# Side chains at a minibinder interface with a probable nitronate monooxygenase

The target was a probable nitronate monooxygenase from Bacillota, possibly one domain of it: MKKGKGIWVHRELTPTPEAARLAESEGADILIATGYDEGGWIPQNQIGTFSIVPTIVDAVQIPVMATGGINDIRGVRAAFALGAEGVYVGTRFILSDECPASDACKQDIIQSKGTDLVFVSGTQRSTPHTFAKELARLYDAGMSTAELDEKINQIDGLRPGMLEGRLDEGIVSVNTAIDLIKDVKSCEGIVKELMADFID

The starting binder had 78 residues: MREAKSIAELVRLAFEEALRSPDGSAAARYKDGRDILVLVQVEVDEEGRPIYGAIGLLLDAPDDVELVPARPRRRRRR

Predicted starting complex, target first:
């Protein structure tokens, strides 16, 4: 770790106040507090964004960014009300003009409901197409997260479903608040929407 | 750290830098009204092709911020 300064990547640091305090003591300048609602790699302690964000904020003196289920200005405002000083957003930017995800993936997300998401392993969710449903059945039957994540890796990870639009052959990894994403727009438009309270 | 003149330029510069970065991360600043730090993180496959990205937006970040890669974990996934 570089001396004295840095931003900790949420994957390593964000699910507990103990990890947050350690990162601060090691010289982190900014933390990312990661809630269970997030897409991509979800934290195993299963603590929601609403709970983990203020817990991390109280544990440290450095600024905290919130992540997990933030897709529109309401999530941004909520994160700030919880004491975050920024947001870290993945899924909403999949629905950007600039994201190389396929049109099929972008439309799948717009048409999907968060309540229909399935766990394809203990660390990943997906919209419920053929392969994802197969993985979900295996997970429910007790297959380990390590085996399930390896099955996903063997089909080239997120590429088939998200980048190539082969929804039945891959997975589409998203946060739980996808109902809130209604359109594709430029990254500029998304940033302006999310940060509208702070920019002219 | 780079300073952009528009949000479109900010996003473009941060993504270009992140794609060149060993850990897929970059940051840039935008000042129009408030001081906004933009953090970009790109996840790549085994061949280095981008597969996923995230954007962090932070108000009034400390001046001297440097990006620090995640500490390697034992038996981390590839």

The binder's third strand lay along the target, hydrogen-bonded through its backbone to E85, V87 and V89. Its helix rested against the target helix bearing C187, E188, V191 and K192, and a charged loop reached target D156 and R159. All structures and effects on binding described here were computed, not measured.

Each variant was built on the best design so far, called the parent. Below, numbered positions belong to the binder, and named residues such as E188 belong to the target.

## The third strand and its flanking loops

The first variant changed K to R at position 31, I to M at position 55 and P to E at position 72. Only the isoleucine had a lasting hold on the target, resting on F93 and bonding to the V89 backbone. The combination was predicted to be beneficial and became the parent. Methionine kept both interactions, while position 7 gained I199 and position 57 gained L194. Its flexible side chain may have let the binder settle more closely.

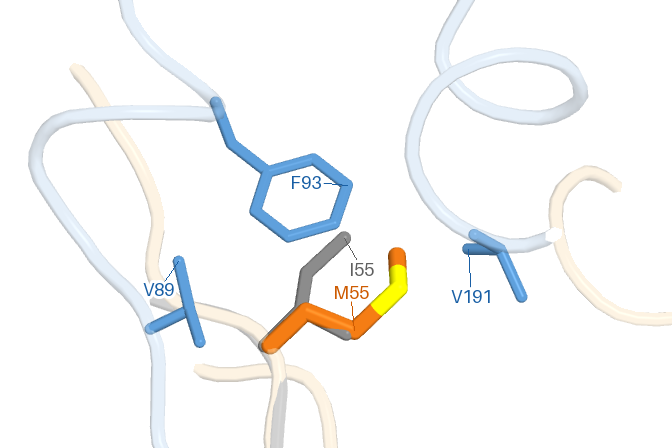
I to M at position 55 near target V89, F93 and V191, with the old side chain gray, the new one orange and target residues blue. The close-ups each come from a single predicted structure, whose polar contacts are dashed; the text counts only contacts that most of the models share.

Next came L to E at position 39 and D to F at position 64, where the old residues had grazed M65 and K3, respectively. The predicted effect was strongly deleterious. Glutamate formed a salt bridge with R11, and phenylalanine only brushed V9. Placing a charge near nonpolar M65 may have cost more than the bridge returned.

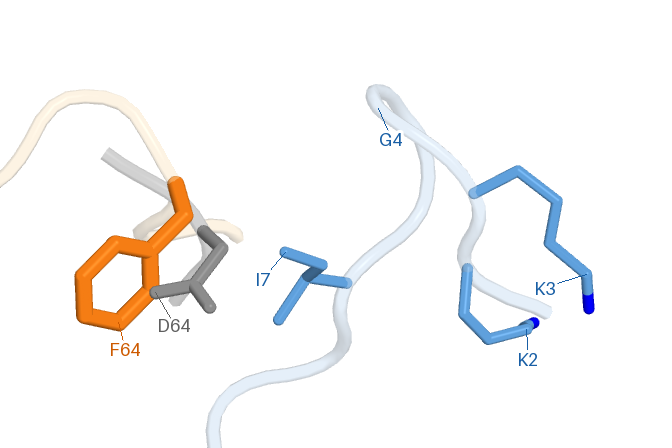
D to F at position 64, with target K2, K3, G4 and I7.

Another variant combined E to R at position 46, G to Y at position 53 and V to I at position 65. The glutamate had been free, the glycine had skimmed V89, G90 and F93, and the valine had touched I30. These changes were predicted to be beneficial and were kept. Tyrosine lay against F93, E98, C99 and C187 and hydrogen-bonded to S96, plausibly filling space that glycine had left empty. Isoleucine met I7 and D29, and arginine approached N153 and D156, so either could also have contributed.

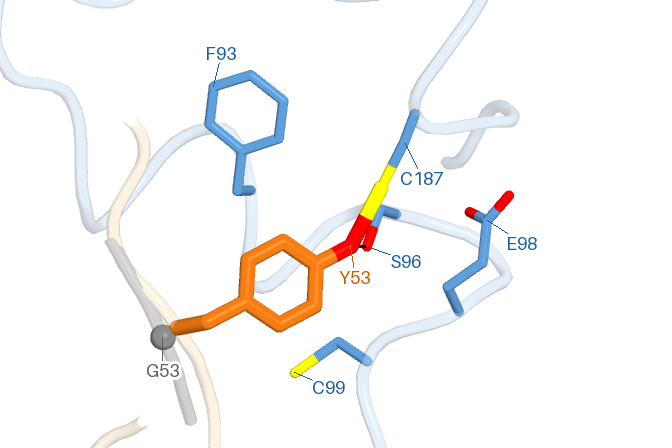
G to Y at position 53, with target F93, S96, E98, C99 and C187.

D to W at position 45 and R to E at position 49 replaced salt-bridge partners of R159 and D156, respectively. They came with L to R at position 58, where leucine had rested on I30, M65 and E85. This variant was predicted to be strongly deleterious. Both bridges vanished, the binder moved, and position 59 lost M195. The missing ion pairs and an arginine pressed against nonpolar I30 and M65 were both plausible causes.

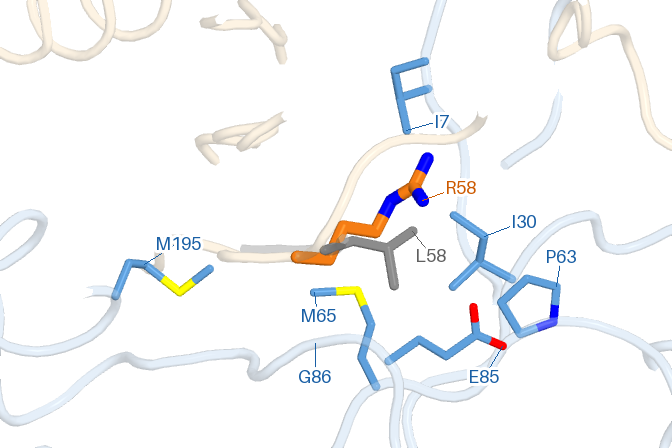
L to R at position 58, with target residues including I30, M65 and E85.

## The binder helix and the neighboring sheet

I to D at position 7 replaced a side chain nestled among E188, V191, K192 and I199. Alongside it, M to Y at position 55 altered the residue facing F93. The prediction was deleterious. Tyrosine kept the old interactions and added C187. Aspartate paired with K192 but lost V191 and I199 and sat near negative E188, probably a poor exchange for hydrophobic burial.

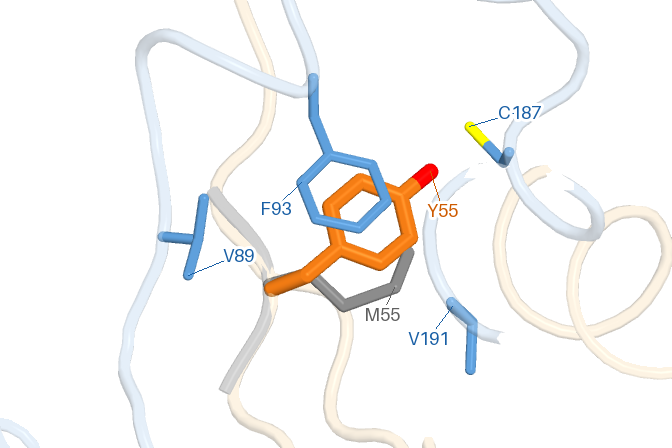
M to Y at position 55, with target V89, F93, C187 and V191.

The next variant carried A to H at position 8, E to Y at position 66 and R to Q at position 78. Alanine had touched E188, glutamate had skimmed G4 through I7, and arginine had been free. Together they were predicted to be deleterious. Histidine hydrogen-bonded to E98, and position 7 traded K192 and I199 for C187, suggesting that the helix sat less well. Tyrosine made only glancing contact.

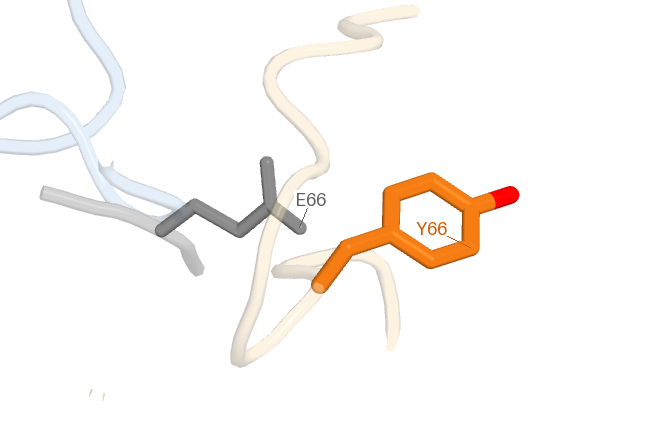
E to Y at position 66, with the old binder overlaid on the new pose and no target residue near enough to draw.

D to S at position 35, I to L at position 36, A to S at position 54 and D to E at position 63 were tried together. The aspartates had been unengaged, while isoleucine had touched I199 and alanine Y88. Predicted to be beneficial, this variant became the parent. The new residues had the same partners as the old, so the contacts did not explain the gain.

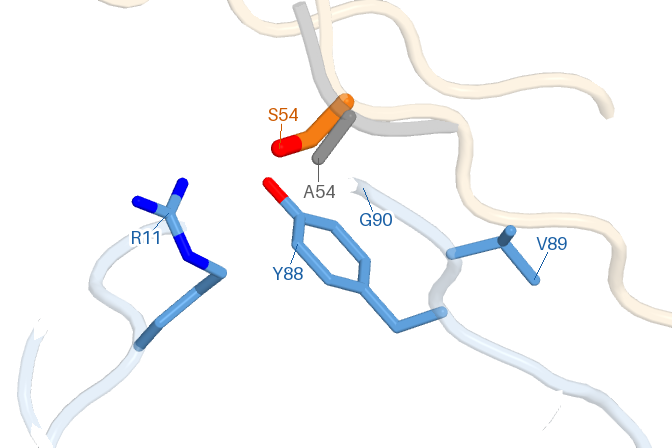
A to S at position 54, with target R11, Y88, V89 and G90.

Q to F at position 41 and V to A at position 68 replaced light contacts, the former with R11 and Y88 and the latter with W8 and V9. The pair was predicted to be deleterious. Phenylalanine settled against V9, R11 and Y88, and alanine met G6, but position 67 lost V9 and position 55 lost C187. The ring may have gained its place at the expense of other contacts.

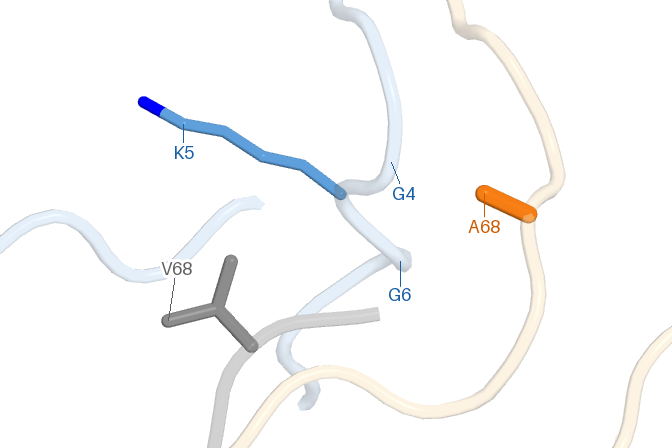
V to A at position 68 near target G4, K5 and G6, with the old binder overlaid on the new pose.

Another set comprised L to Y at position 39, I to V at position 51, E to M at position 66 and V to P at position 68. The leucine had grazed Y88, the isoleucine had touched L158, the glutamate had met K5 and bonded to the I7 backbone, and the valine had brushed W8 and V9. The predicted effect was neutral, and the parent stayed. Tyrosine reached V9 and Y88, valine met L163, methionine kept the backbone bond, and proline rested on W8. These positions appeared to tolerate some variety, unless gains and losses canceled.

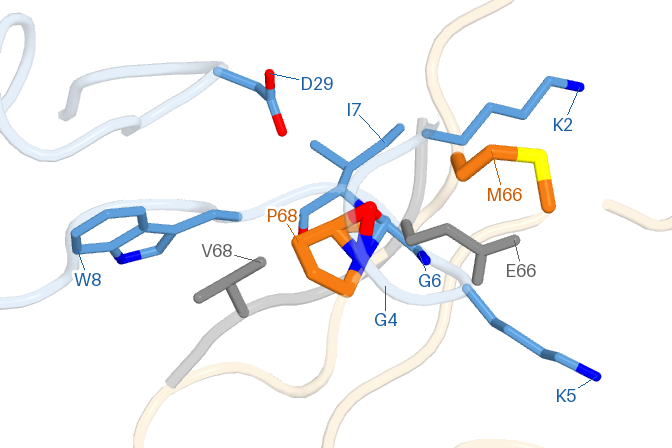
E to M at position 66 and V to P at position 68, with target residues including K5, G6, I7 and W8.

A to G at position 8 removed a methyl group from beside E188, while G to T at position 56 added a side chain where glycine had skimmed M65, V87 and Y88. The result was predicted to be strongly deleterious. The binder shifted, with threonine against M65 and the new glycine's backbone bonded to E188. Threonine may have crowded the paired strands, and glycine may have destabilized the helix.

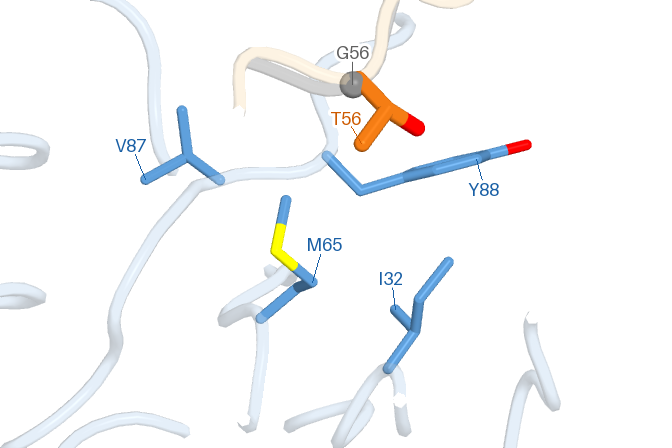
G to T at position 56, with target I32, M65, V87 and Y88.

A to K at position 8 was then paired with Y to T at position 52, replacing contacts with E188 and I94, respectively. This pair was predicted to be beneficial and was carried forward. Lysine lay against E188, where its positive charge may have helped, although no salt bridge appeared. Threonine kept I94 and added C99. The binder also moved, bringing positions 45 and 51 against R159 and the backbone at position 46 into a hydrogen bond with D156.

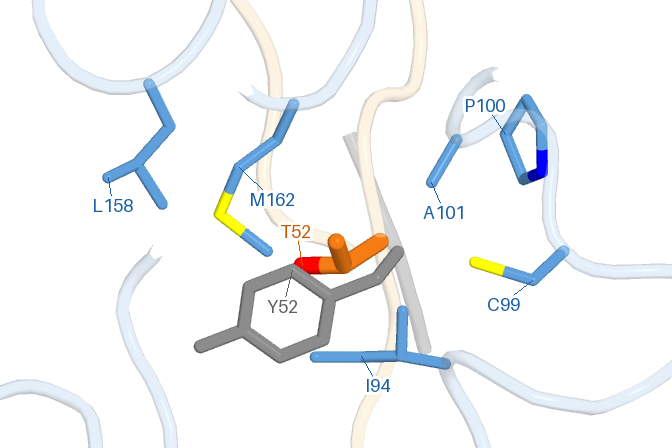
Y to T at position 52, with target residues including I94, C99 and L158.

I to A at position 7 trimmed the side chain among E188, V191, K192 and I199. It came with E to Q at position 63, previously unengaged, and E to K at position 66, previously bonded to the I7 backbone. The prediction was strongly deleterious. Alanine retained only K192, and the backbone bond disappeared. As with aspartate earlier, lost hydrophobic contact at position 7 was a likely contributor.

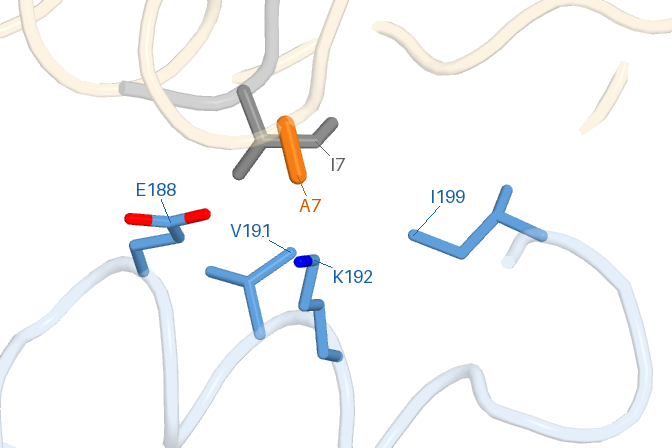
I to A at position 7, with target E188, V191, K192 and I199.

## The rim and core of the interface

F to I at position 15 and L to I at position 39 replaced faint contacts, with C187 in one case and I7 and M65 in the other. Both were adopted after the variant was predicted to be beneficial. The isoleucines rested on E98 and I7, respectively. Tyrosine at position 53 gave up F93 and S96 for E98 and P100, and position 46 lost a salt bridge with D156. The branched side chains may simply have fitted more snugly.

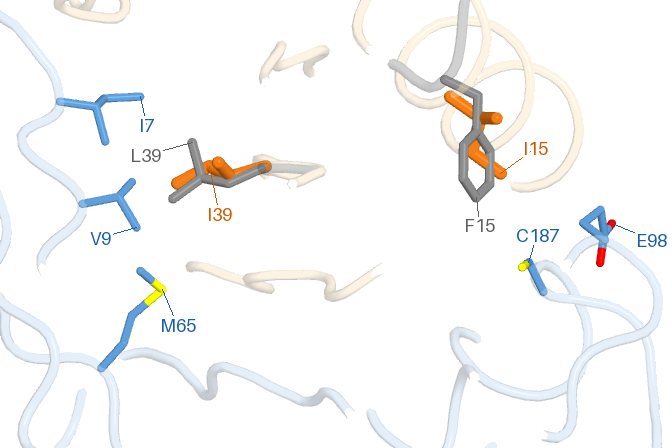
F to I at position 15 and L to I at position 39, with target residues including I7, M65, E98 and C187.

The following variant changed E to D at position 66, L to F at position 67 and R to Q at position 78. Glutamate had brushed K5 through I7, leucine had rested on I7, and arginine had grazed W41. It was predicted to be neutral and was not kept. Aspartate and phenylalanine touched I7 only lightly, while glutamine met W41, suggesting a forgiving edge.

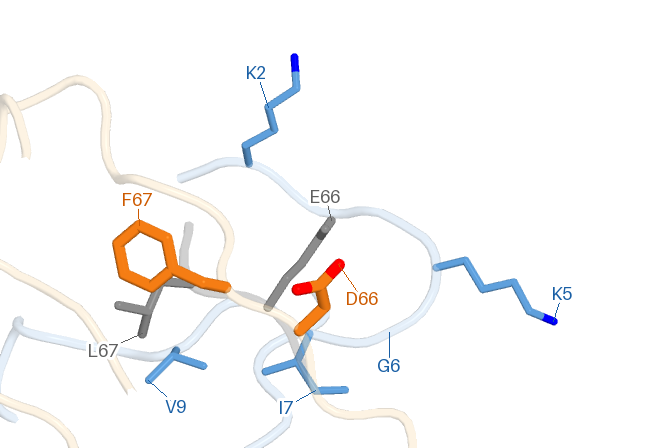
E to D at position 66 and L to F at position 67, with target residues including K5, I7 and V9.

K to E at position 8, I to F at position 15, L to P at position 59 and R to V at position 73 came together. The old residues had touched E188, E98, the F80/M195/F198 cluster and, faintly, W8, respectively; leucine had also bonded to the E85 backbone. The set was predicted to be deleterious. Proline still met the cluster but, lacking an amide hydrogen, lost the backbone bond. Glutamate faced negative E188 and phenylalanine lost E98, so several losses probably outweighed valine's contacts with W8 and G27.

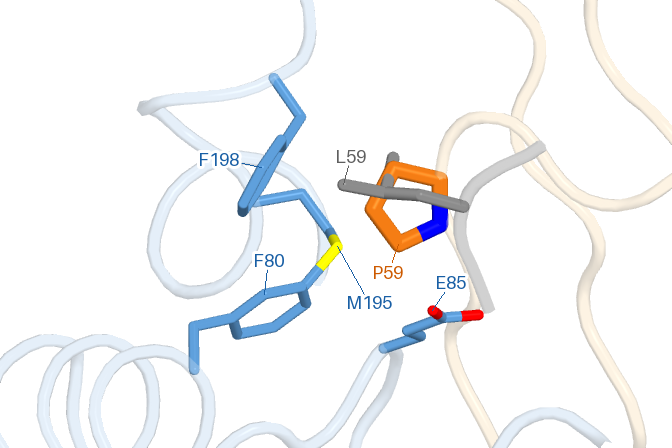
L to P at position 59, with target F80, E85, M195 and F198.

K to T at position 8, R to Q at position 34 and G to S at position 56 replaced a contact with E188, a faint one with F198, and the close approach to M65, V87 and Y88. This variant was predicted to be deleterious. Threonine hydrogen-bonded to E188 and glutamine still grazed F198, but serine pressed on M65 and position 57 lost V191. Even a small side chain at position 56 may have been too much, although the lost lysine could also have mattered.

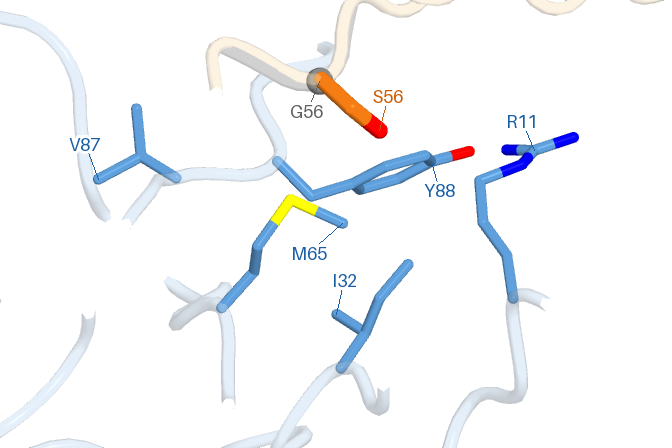
G to S at position 56, with target residues including M65, V87 and Y88.

## What this target wants from a binder

The best design was the variant that introduced isoleucine at positions 15 and 39: MREAKSIKELVRLAIEEALRSPDGSAAARYRDGRSLLVIVQVEVDREGRPITYSMGLLLDAPEDIELVPARERRRRRR

Its interface was modeled with confidence, and its predicted binding was far better than that of the starting binder.

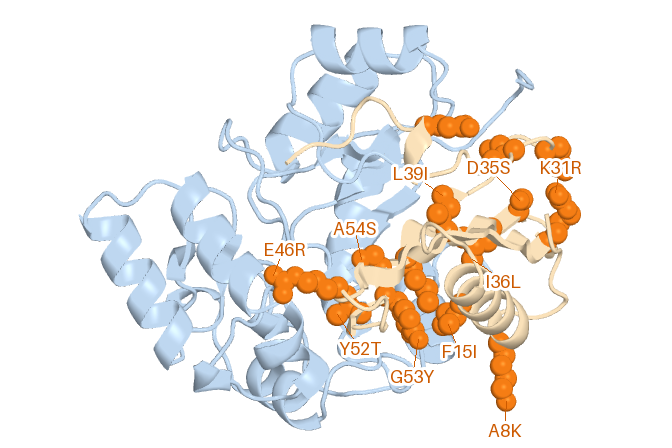
The final complex, with the target pale blue, the binder pale orange and side chains that differ from the start as orange spheres.

Because changes always came in groups, single-position preferences remained inferences. The predictions favored a strand bonded through positions 55, 57 and 59 to the backbone of V89, V87 and E85. Methionine at position 55 and leucines at positions 57 to 59 covered nonpolar target surface, with glycine at position 56 leaving room for close approach. Threonine at position 52 and tyrosine at position 53 extended the interface around C99.

On the helix, the predictions favored a sizable hydrophobic residue at position 7, lysine at position 8 beside E188, and isoleucine at position 15. Elsewhere, they favored an uncharged, hydrophobic position 39, aspartate at position 45 paired with R159, and arginine at position 46 near D156. They argued against shrinking position 7, adding a side chain at position 56, breaking the strand pairing with proline, and putting charge against nonpolar surface at positions 7, 39 or 58, even where a salt bridge could form.